The target is a HEPN domain-containing protein from Halomonadaceae.

Target sequence: MPDRLLTIAQEQLDATPTDQARLRSAINRAYYAAFLTARAYCEQKQLPAGTGASHEKVIGSLIDRRDLARYGNQLNDMKRLRHKADYDWDRDVSHRDAKKTLKTCRELVAFFQLINPPAE

Starting minibinder sequence: SEQEEELEEIEFAIKILLKRLKDLRAALKSVDNSKDSKKQRKSLMKDIKQAMSLLRRYRKKKKKAEAEAAQ

Predicted complex (target, then binder):
Amino acid sequence: MPDRLLTIAQEQLDATPTDQARLRSAINRAYYAAFLTARAYCEQKQLPAGTGASHEKVIGSLIDRRDLARYGNQLNDMKRLRHKADYDWDRDVSHRDAKKTLKTCRELVAFFQLINPPAE
Amino acid sequence: SEQEEELEEIEFAIKILLKRLKDLRAALKSVDNSKDSKKQRKSLMKDIKQAMSLLRRYRKKKKKAEAEAAQ
């Protein structure tokens, strides 16, 4: 599921230089891929955030762990960009910012997938 | 090429794991020695062992991939 969201985000980004609907869709889908992957990690590690946890609970659970705070802060930055992309239509999203967001979210997905391997 | 892509993925994983170890070791250093923190220290040490095991696995994958690329 997260991999398909990242693929869709990349396709939206590649289809345009300036189309606000596509750029904002790319940011939204990339963030959700990172959020879902982080939430799954929190659930497996039995951190305070688990199934159905809010974005704030997932981010807070990561930030409260010194070894994960870097990634919690990154996810929080991406949450703010996703919120802007969804609700702030007074300001354009640049292709560069959408590209950076997708890169960061892809790295977050890769990180949590790497340290949270599937059951054997 | 597929070989170049595989090596890039392996090196990216190694980079992630080295950064993970750095963060884990820093976190372990910051945990006090109180009885209340014992569970947290154990959890961090377990995570360090996991990251080291993964790092050994990926370094072995890197050597294998480099040998295949040299053919």

Every structure and binding effect described here is a computed prediction, and nothing has been measured.

## Mutant 1: Q40E

What does Q40E, which adds a negative charge to the binder's second helix, do to the starting design?

Result: The replacement is predicted to be harmless, with about the same affinity. Neither glutamine nor glutamate keeps a steady contact with the target, so the new charge probably has little to act on. The starting design remains the incumbent, the best design so far.

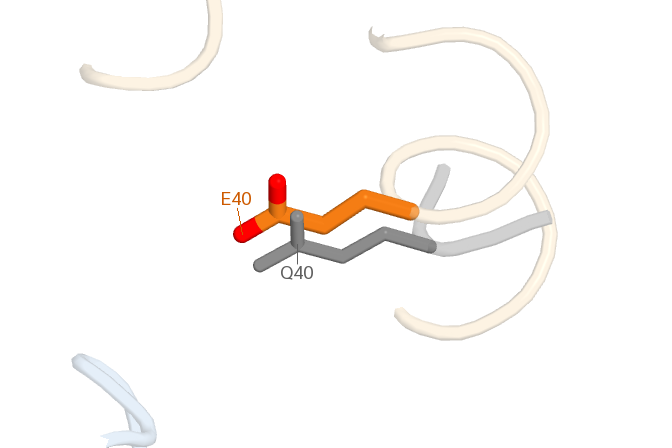
Q40E, with the old side chain in gray and the new in orange; target residues, blue in these close-ups, are too distant to appear here. Throughout, dashed lines are the polar contacts of just the one model drawn; the text goes by what most predictions agree on, which may be fewer bonds.

## Mutant 2: L24E

How does the binder respond to L24E, an acid in place of a leucine on its first helix?

Result: Predicted affinity falls sharply. In the incumbent, L24 rests against the target's D67, a loop residue. The mutant cannot be placed on the target with confidence, so its contacts are unknown, but setting one carboxylate beside another is a likely source of repulsion.

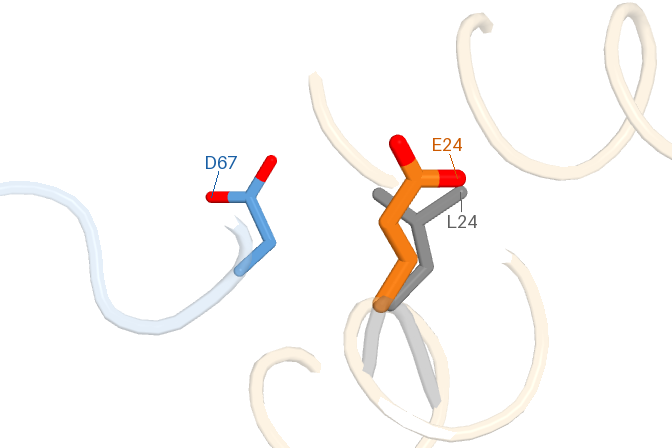
L24E overlaid on the incumbent's pose, beside the target's D67.

## Mutant 3: D23M

What happens when D23M trades a first-helix aspartate for a nonpolar methionine?

Result: This mutant is predicted to bind much more weakly. The binder's D23 touches the target's D67 and forms a salt bridge with its R70. Methionine keeps the first contact but has no charge for the second. Elsewhere, binder R20 loses its hydrogen bond to the backbone of target D67, while binder A27 and S30 part from target D67 and R66, respectively. The salt bridge may help seat this whole stretch of helix against the loop.

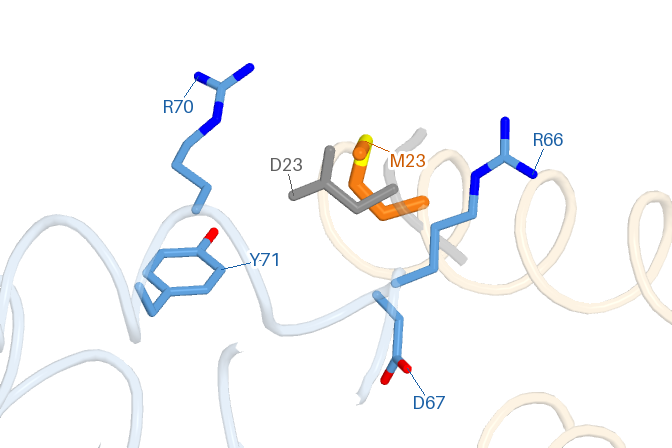
D23M with the target's R66, D67, R70 and Y71.

## Mutant 4: F12L

Does it matter if F12L swaps an aromatic ring on the first helix for a smaller, branched side chain?

Result: Predicted affinity hardly moves. The binder's F12 lies against the target's E107, whereas leucine only grazes the target's A110. The ring's contact with the glutamate seems to contribute little. The incumbent keeps F12.

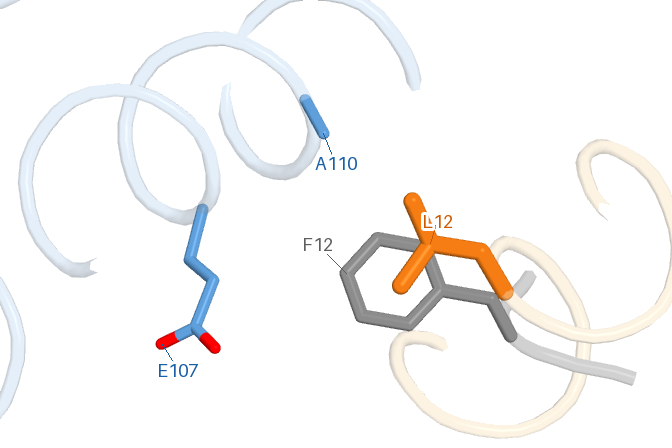
F12L next to the target's E107 and A110.

## Mutant 5: A27M

What comes of A27M, which lengthens a small side chain late in the first helix?

Result: The replacement is predicted to be very harmful. The binder's A27 sits against the target's R66 and D67, and methionine reaches the target's R65 as well. However, the hydrogen bond from binder R20 to the target's D67 backbone disappears, as do the contacts of binder S30 with target R66 and binder L44 with target D67. The extra bulk may wedge the binder away from the loop.

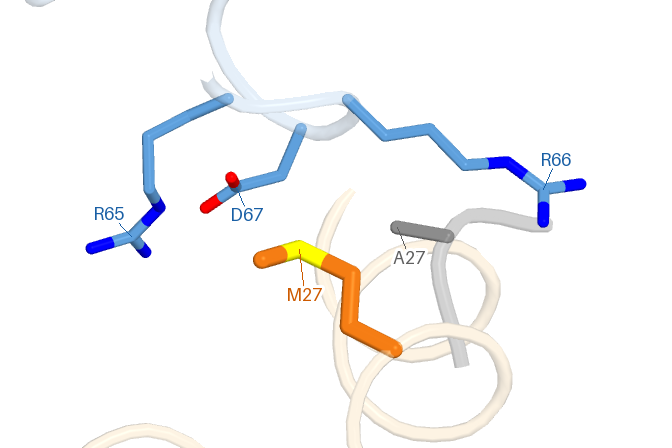
A27M alongside the target's R65, R66 and D67.

## Mutant 6: R20K

R20K keeps a positive charge on the first helix but changes the group that carries it. What is the effect?

Result: Predicted affinity falls steeply. The binder's R20, though near the like-charged target R65, forms a salt bridge with target D67, hydrogen-bonds to that residue's backbone and leans on target F111 and I115. The lysine mutant has no reliable bound arrangement. A single amino group probably cannot reproduce the reach and hydrogen-bonding geometry of arginine's flat guanidinium.

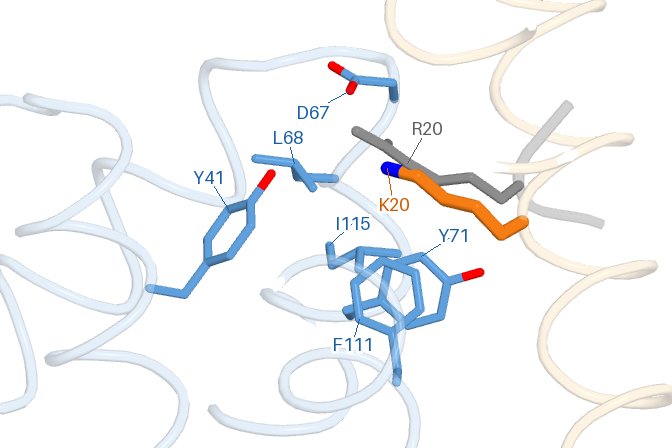
R20K among the target's Y41, D67, L68, Y71, F111 and I115.

## Mutant 7: R20V

What about R20V, which puts a short hydrophobic side chain at the same position?

Result: The mutant is predicted to bind far more weakly, and its placement on the target is uncertain. Valine's side chain can supply neither the salt bridge nor the hydrogen bond to target D67, and may be too short to reach target F111 and I115. Together, the two replacements suggest that the site depends on arginine's particular combination of shape and charge.

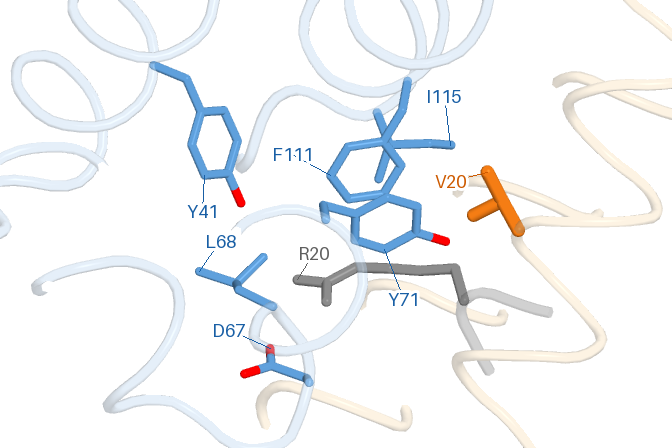
R20V with the target's Y41, D67, L68, Y71, F111 and I115.

## Mutant 8: I16M

How does I16M, an exchange of one hydrophobic residue for another on the first helix, fare?

Result: Predicted affinity rises. Both side chains nestle against A110, F111 and L114 on a target helix, so the contacts alone do not explain the gain. Methionine is unbranched and more flexible, and may fit this nonpolar surface more comfortably. The mutant becomes the incumbent, and I16M is carried forward.

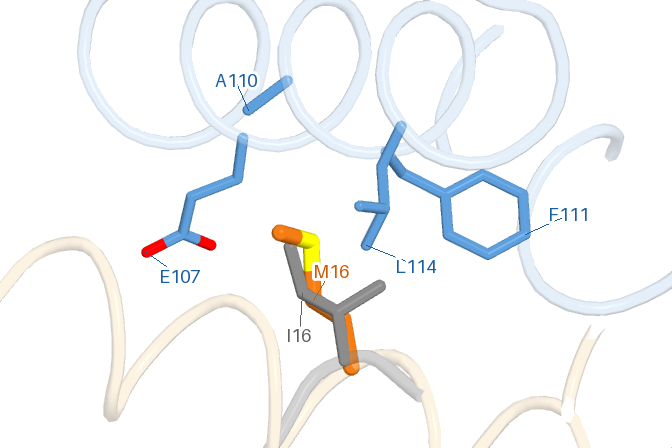
I16M against the target's E107, A110, F111 and L114.

## Mutant 9: K15R

Does K15R, which swaps one basic residue for another on the first helix, make a difference?

Result: The mutant is predicted to bind about as tightly as the incumbent. Neither side chain engages the target consistently, so arginine's extra hydrogen-bond donors apparently go unused. The binder keeps K15.

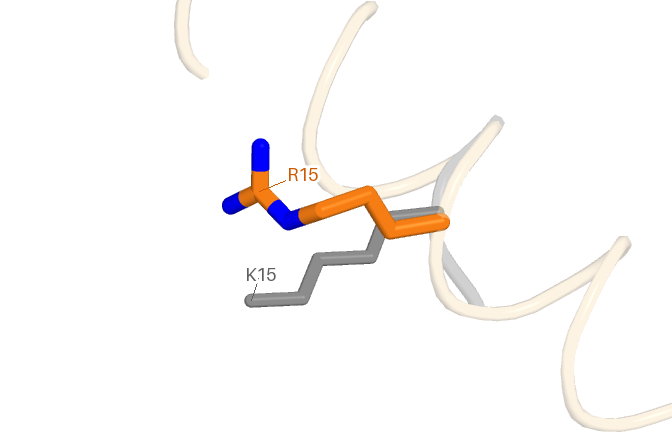
K15R, with no target residue near enough to draw.

## Mutant 10: D47Q

What follows when D47Q turns a second-helix acid into a neutral amide?

Result: The change is predicted to be severely harmful. The binder's D47 makes salt bridges with the target's K45 and R65, while also lying near the target's negatively charged D67. With glutamine, no trustworthy pose emerges. Losing the salt bridges probably costs much more than relieving the repulsion saves.

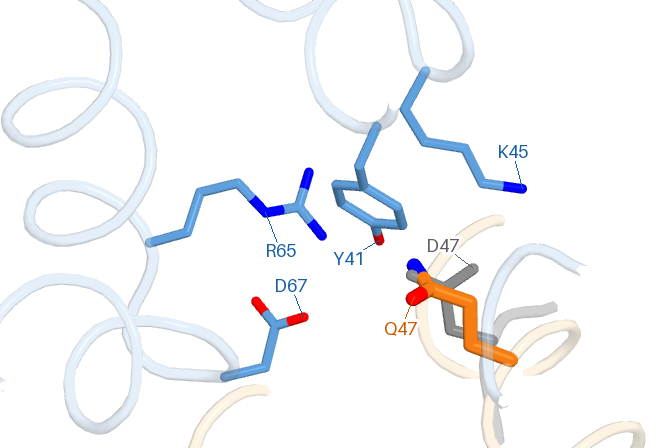
D47Q with the target's Y41, K45, R65 and D67.

## Mutant 11: A27W

How does the first helix take to A27W, an indole ring where there was only a methyl group?

Result: Predicted affinity falls a long way. Like methionine, tryptophan touches the target's R65 in addition to R66 and D67, and binder R20 again loses its hydrogen bond to the target backbone. Farther away, binder M16 leaves target A110 and L114 and picks up target Y71, while binder F12 gains target A110. Bulk at the loop appears to shift the helix along much of its length.

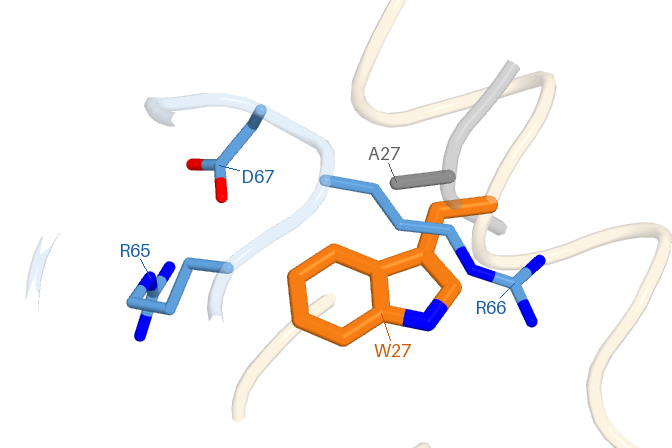
A27W beside the target's R65, R66 and D67.

## Mutant 12: L17D

What does L17D do by placing a short acid in the middle of the first helix?

Result: This mutant is predicted to bind much more weakly. The binder's L17 makes a hydrophobic contact with the target's L114, and the aspartate version cannot be positioned with any certainty. Taking a charge out of water to face a leucine is likely costly, and aspartate is also a poorer helix former.

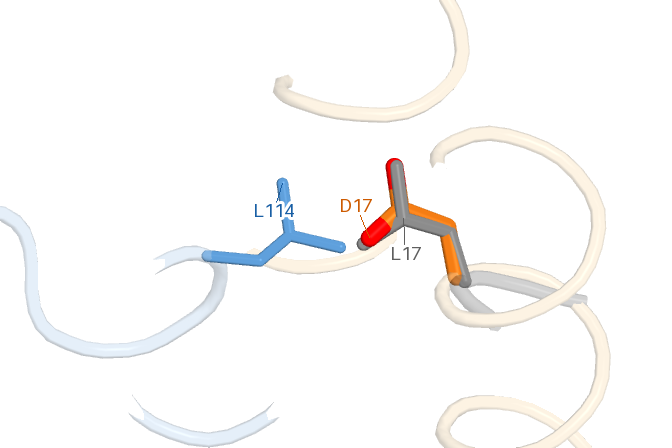
L17D superimposed on the incumbent's pose, with the target's L114.

## Mutant 13: L54A

What is the effect of trimming a second-helix leucine with L54A?

Result: The replacement is predicted to be harmful. The binder's L54 only brushes the target's L114 and I115, and alanine has no lasting contact with the target. Those light touches may help enclose the hydrophobic patch, or leucine may support the packing between the binder's own helices. The contacts cannot distinguish these explanations.

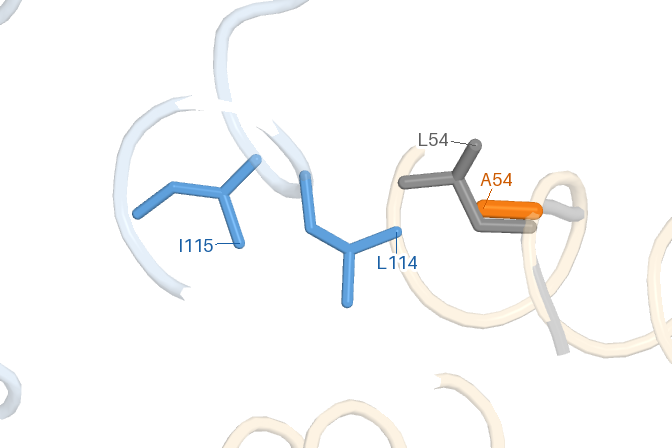
L54A near the target's L114 and I115.

## Mutant 14: K19Q

What happens when K19Q removes a positive charge from the first helix?

Result: The mutant is predicted to bind more tightly. The binder's K19 lies against the target's R70, bringing two positive charges close together. Glutamine preserves the contact without the charge, so relief of repulsion is the likely reason for the gain. The new incumbent carries I16M+K19Q.

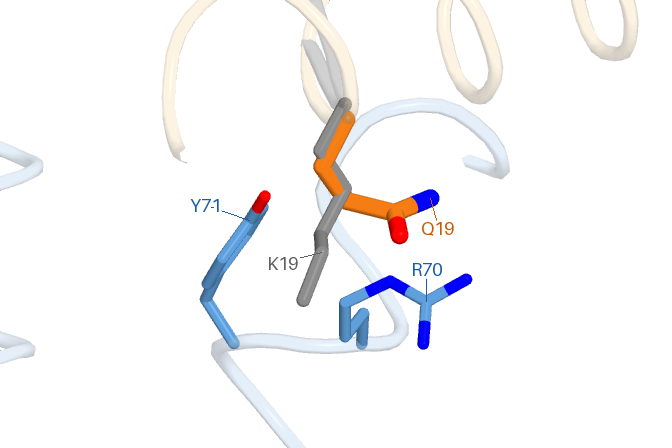
K19Q with the target's R70 and Y71.

## Mutant 15: Q40E

Does Q40E on the second helix behave differently in a binder that carries I16M+K19Q?

Result: Predicted affinity is again essentially unchanged. Binder position 40 still has no regular partner on the target, whether it holds an amide or an acid. The replacement is not carried forward.

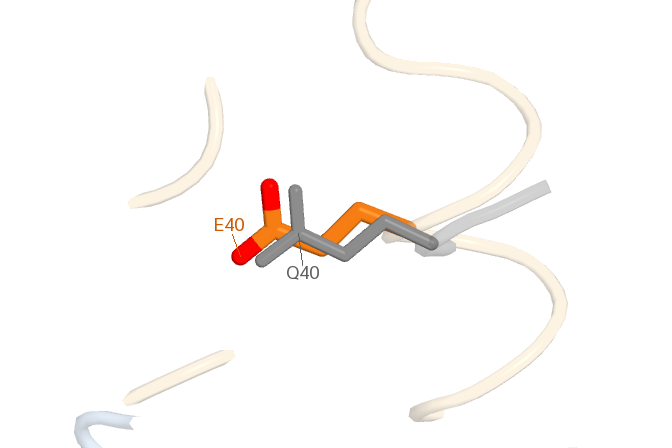
Q40E, with no target residue within drawing distance.

## Mutant 16: A27K

How does A27K fare, with a long, positively charged side chain facing the target loop?

Result: It is predicted to be strongly harmful. Alanine touches both R66 and D67 of the target, but lysine keeps only R66 and forms no salt bridge with D67. Binder S30 also loses target R66, and binder L44 loses target D67. Since methionine, tryptophan and lysine differ so much in chemistry, their size is the most plausible shared problem.

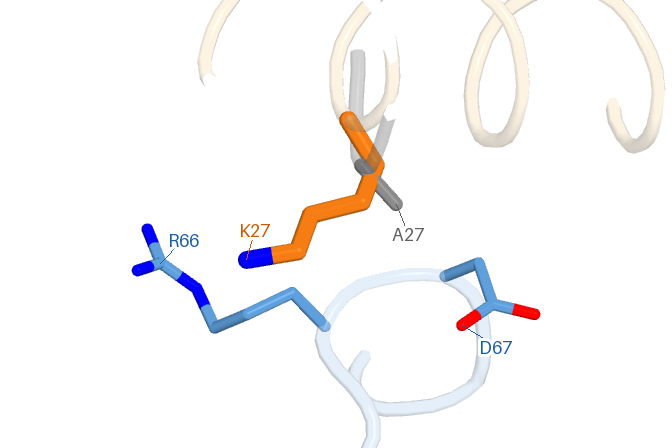
A27K next to the target's R66 and D67.

## Mutant 17: V31A

What does V31A change by shrinking a side chain in the loop between the binder's helices?

Result: The replacement is predicted to be harmless, though it brings no clear gain. Neither valine nor alanine stays in touch with the target, which fits a position that contributes little to the interface. The incumbent stands.

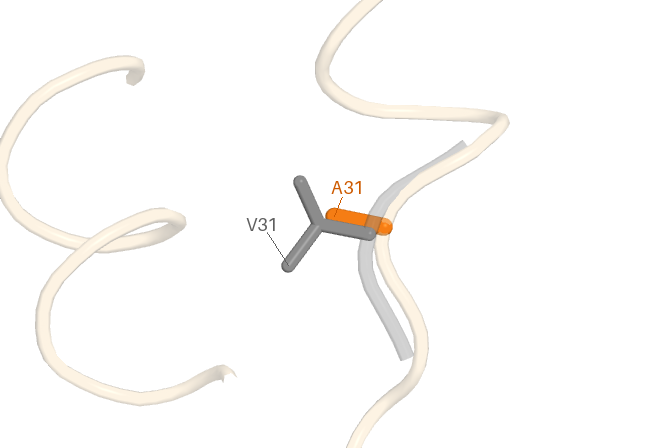
V31A, with no target residue close enough to be shown.

## Mutant 18: D47R

What comes of reversing a charge on the second helix with D47R?

Result: Predicted affinity falls drastically, and the mutant has no dependable pose. Arginine might in principle pair with the target's D67, but it gives up aspartate's salt bridges to the target's K45 and R65 and would probably repel both. As with D47Q, the simplest reading is that this binder position needs its negative charge.

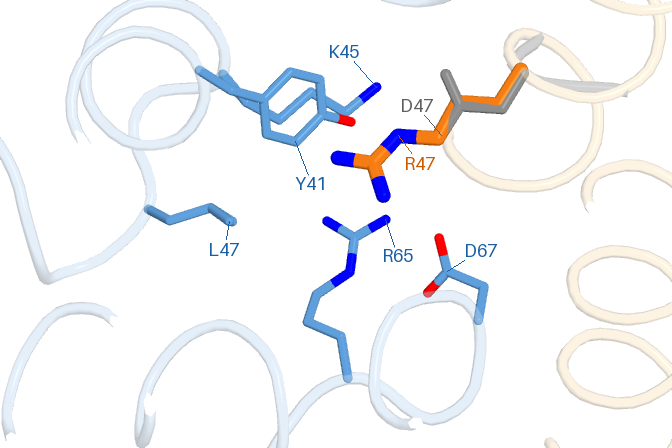
D47R overlaid on the incumbent's pose, with the target's Y41, K45, L47, R65 and D67.

## Mutant 19: Y58Q

How does the binder respond to Y58Q, a polar amide in place of a second-helix aromatic ring?

Result: Predicted affinity holds about level. The binder's Y58 rests on the target's L114, which glutamine only skims. The fuller contact seems dispensable, perhaps because binder A13, M16 and L17 already cover that leucine. The incumbent keeps Y58.

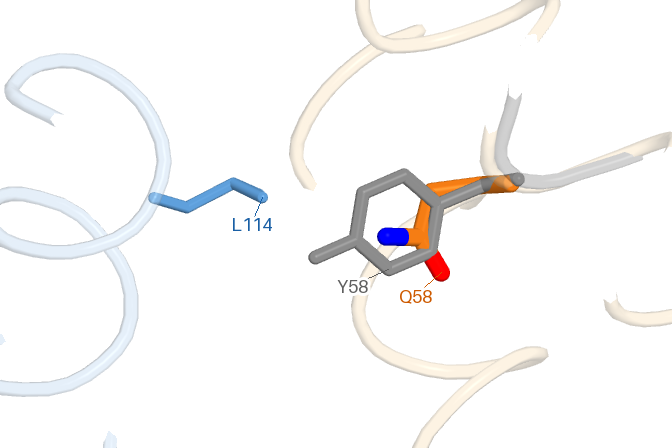
Y58Q beside the target's L114.

## What this target wants

The best design overall is I16M+K19Q. It has a confidently modelled interface and is predicted to bind more tightly than the starting design.

Final sequence: SEQEEELEEIEFAIKMLLQRLKDLRAALKSVDNSKDSKKQRKSLMKDIKQAMSLLRRYRKKKKKAEAEAAQ

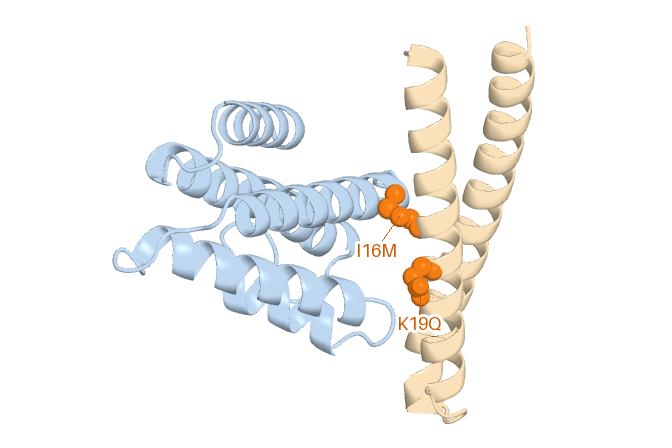
The final complex, with the target in pale blue, the binder in pale orange and the binder's changed side chains, M16 and Q19, as orange spheres.

The predictions favor a binder that matches the charges in and around the target's R65 to L68 loop. That means arginine at binder position 20 for target D67, aspartate at 23 for target R70, and aspartate at 47 for target K45 and R65. Every replacement tried at these positions is predicted to be very harmful, even lysine for arginine. At binder position 19, beside target R70, neutral glutamine is preferred to lysine.

They also favor nonpolar cover for the target's A110, F111, L114 and I115. On the binder, methionine does better than isoleucine at 16, and leucine is worth keeping at both 17 and 54. Binder positions 12 and 58 each tolerate the smaller side chain tried, and the replacements at 15, 31 and 40, which lack steady target contacts, make little difference.

Two other things are best avoided, according to the predictions. One is an acid in place of the binder's L17 or L24, facing the target's L114 or D67. The other is bulk at binder position 27, where a small alanine appears to let the neighboring side chains keep their hold on the target loop.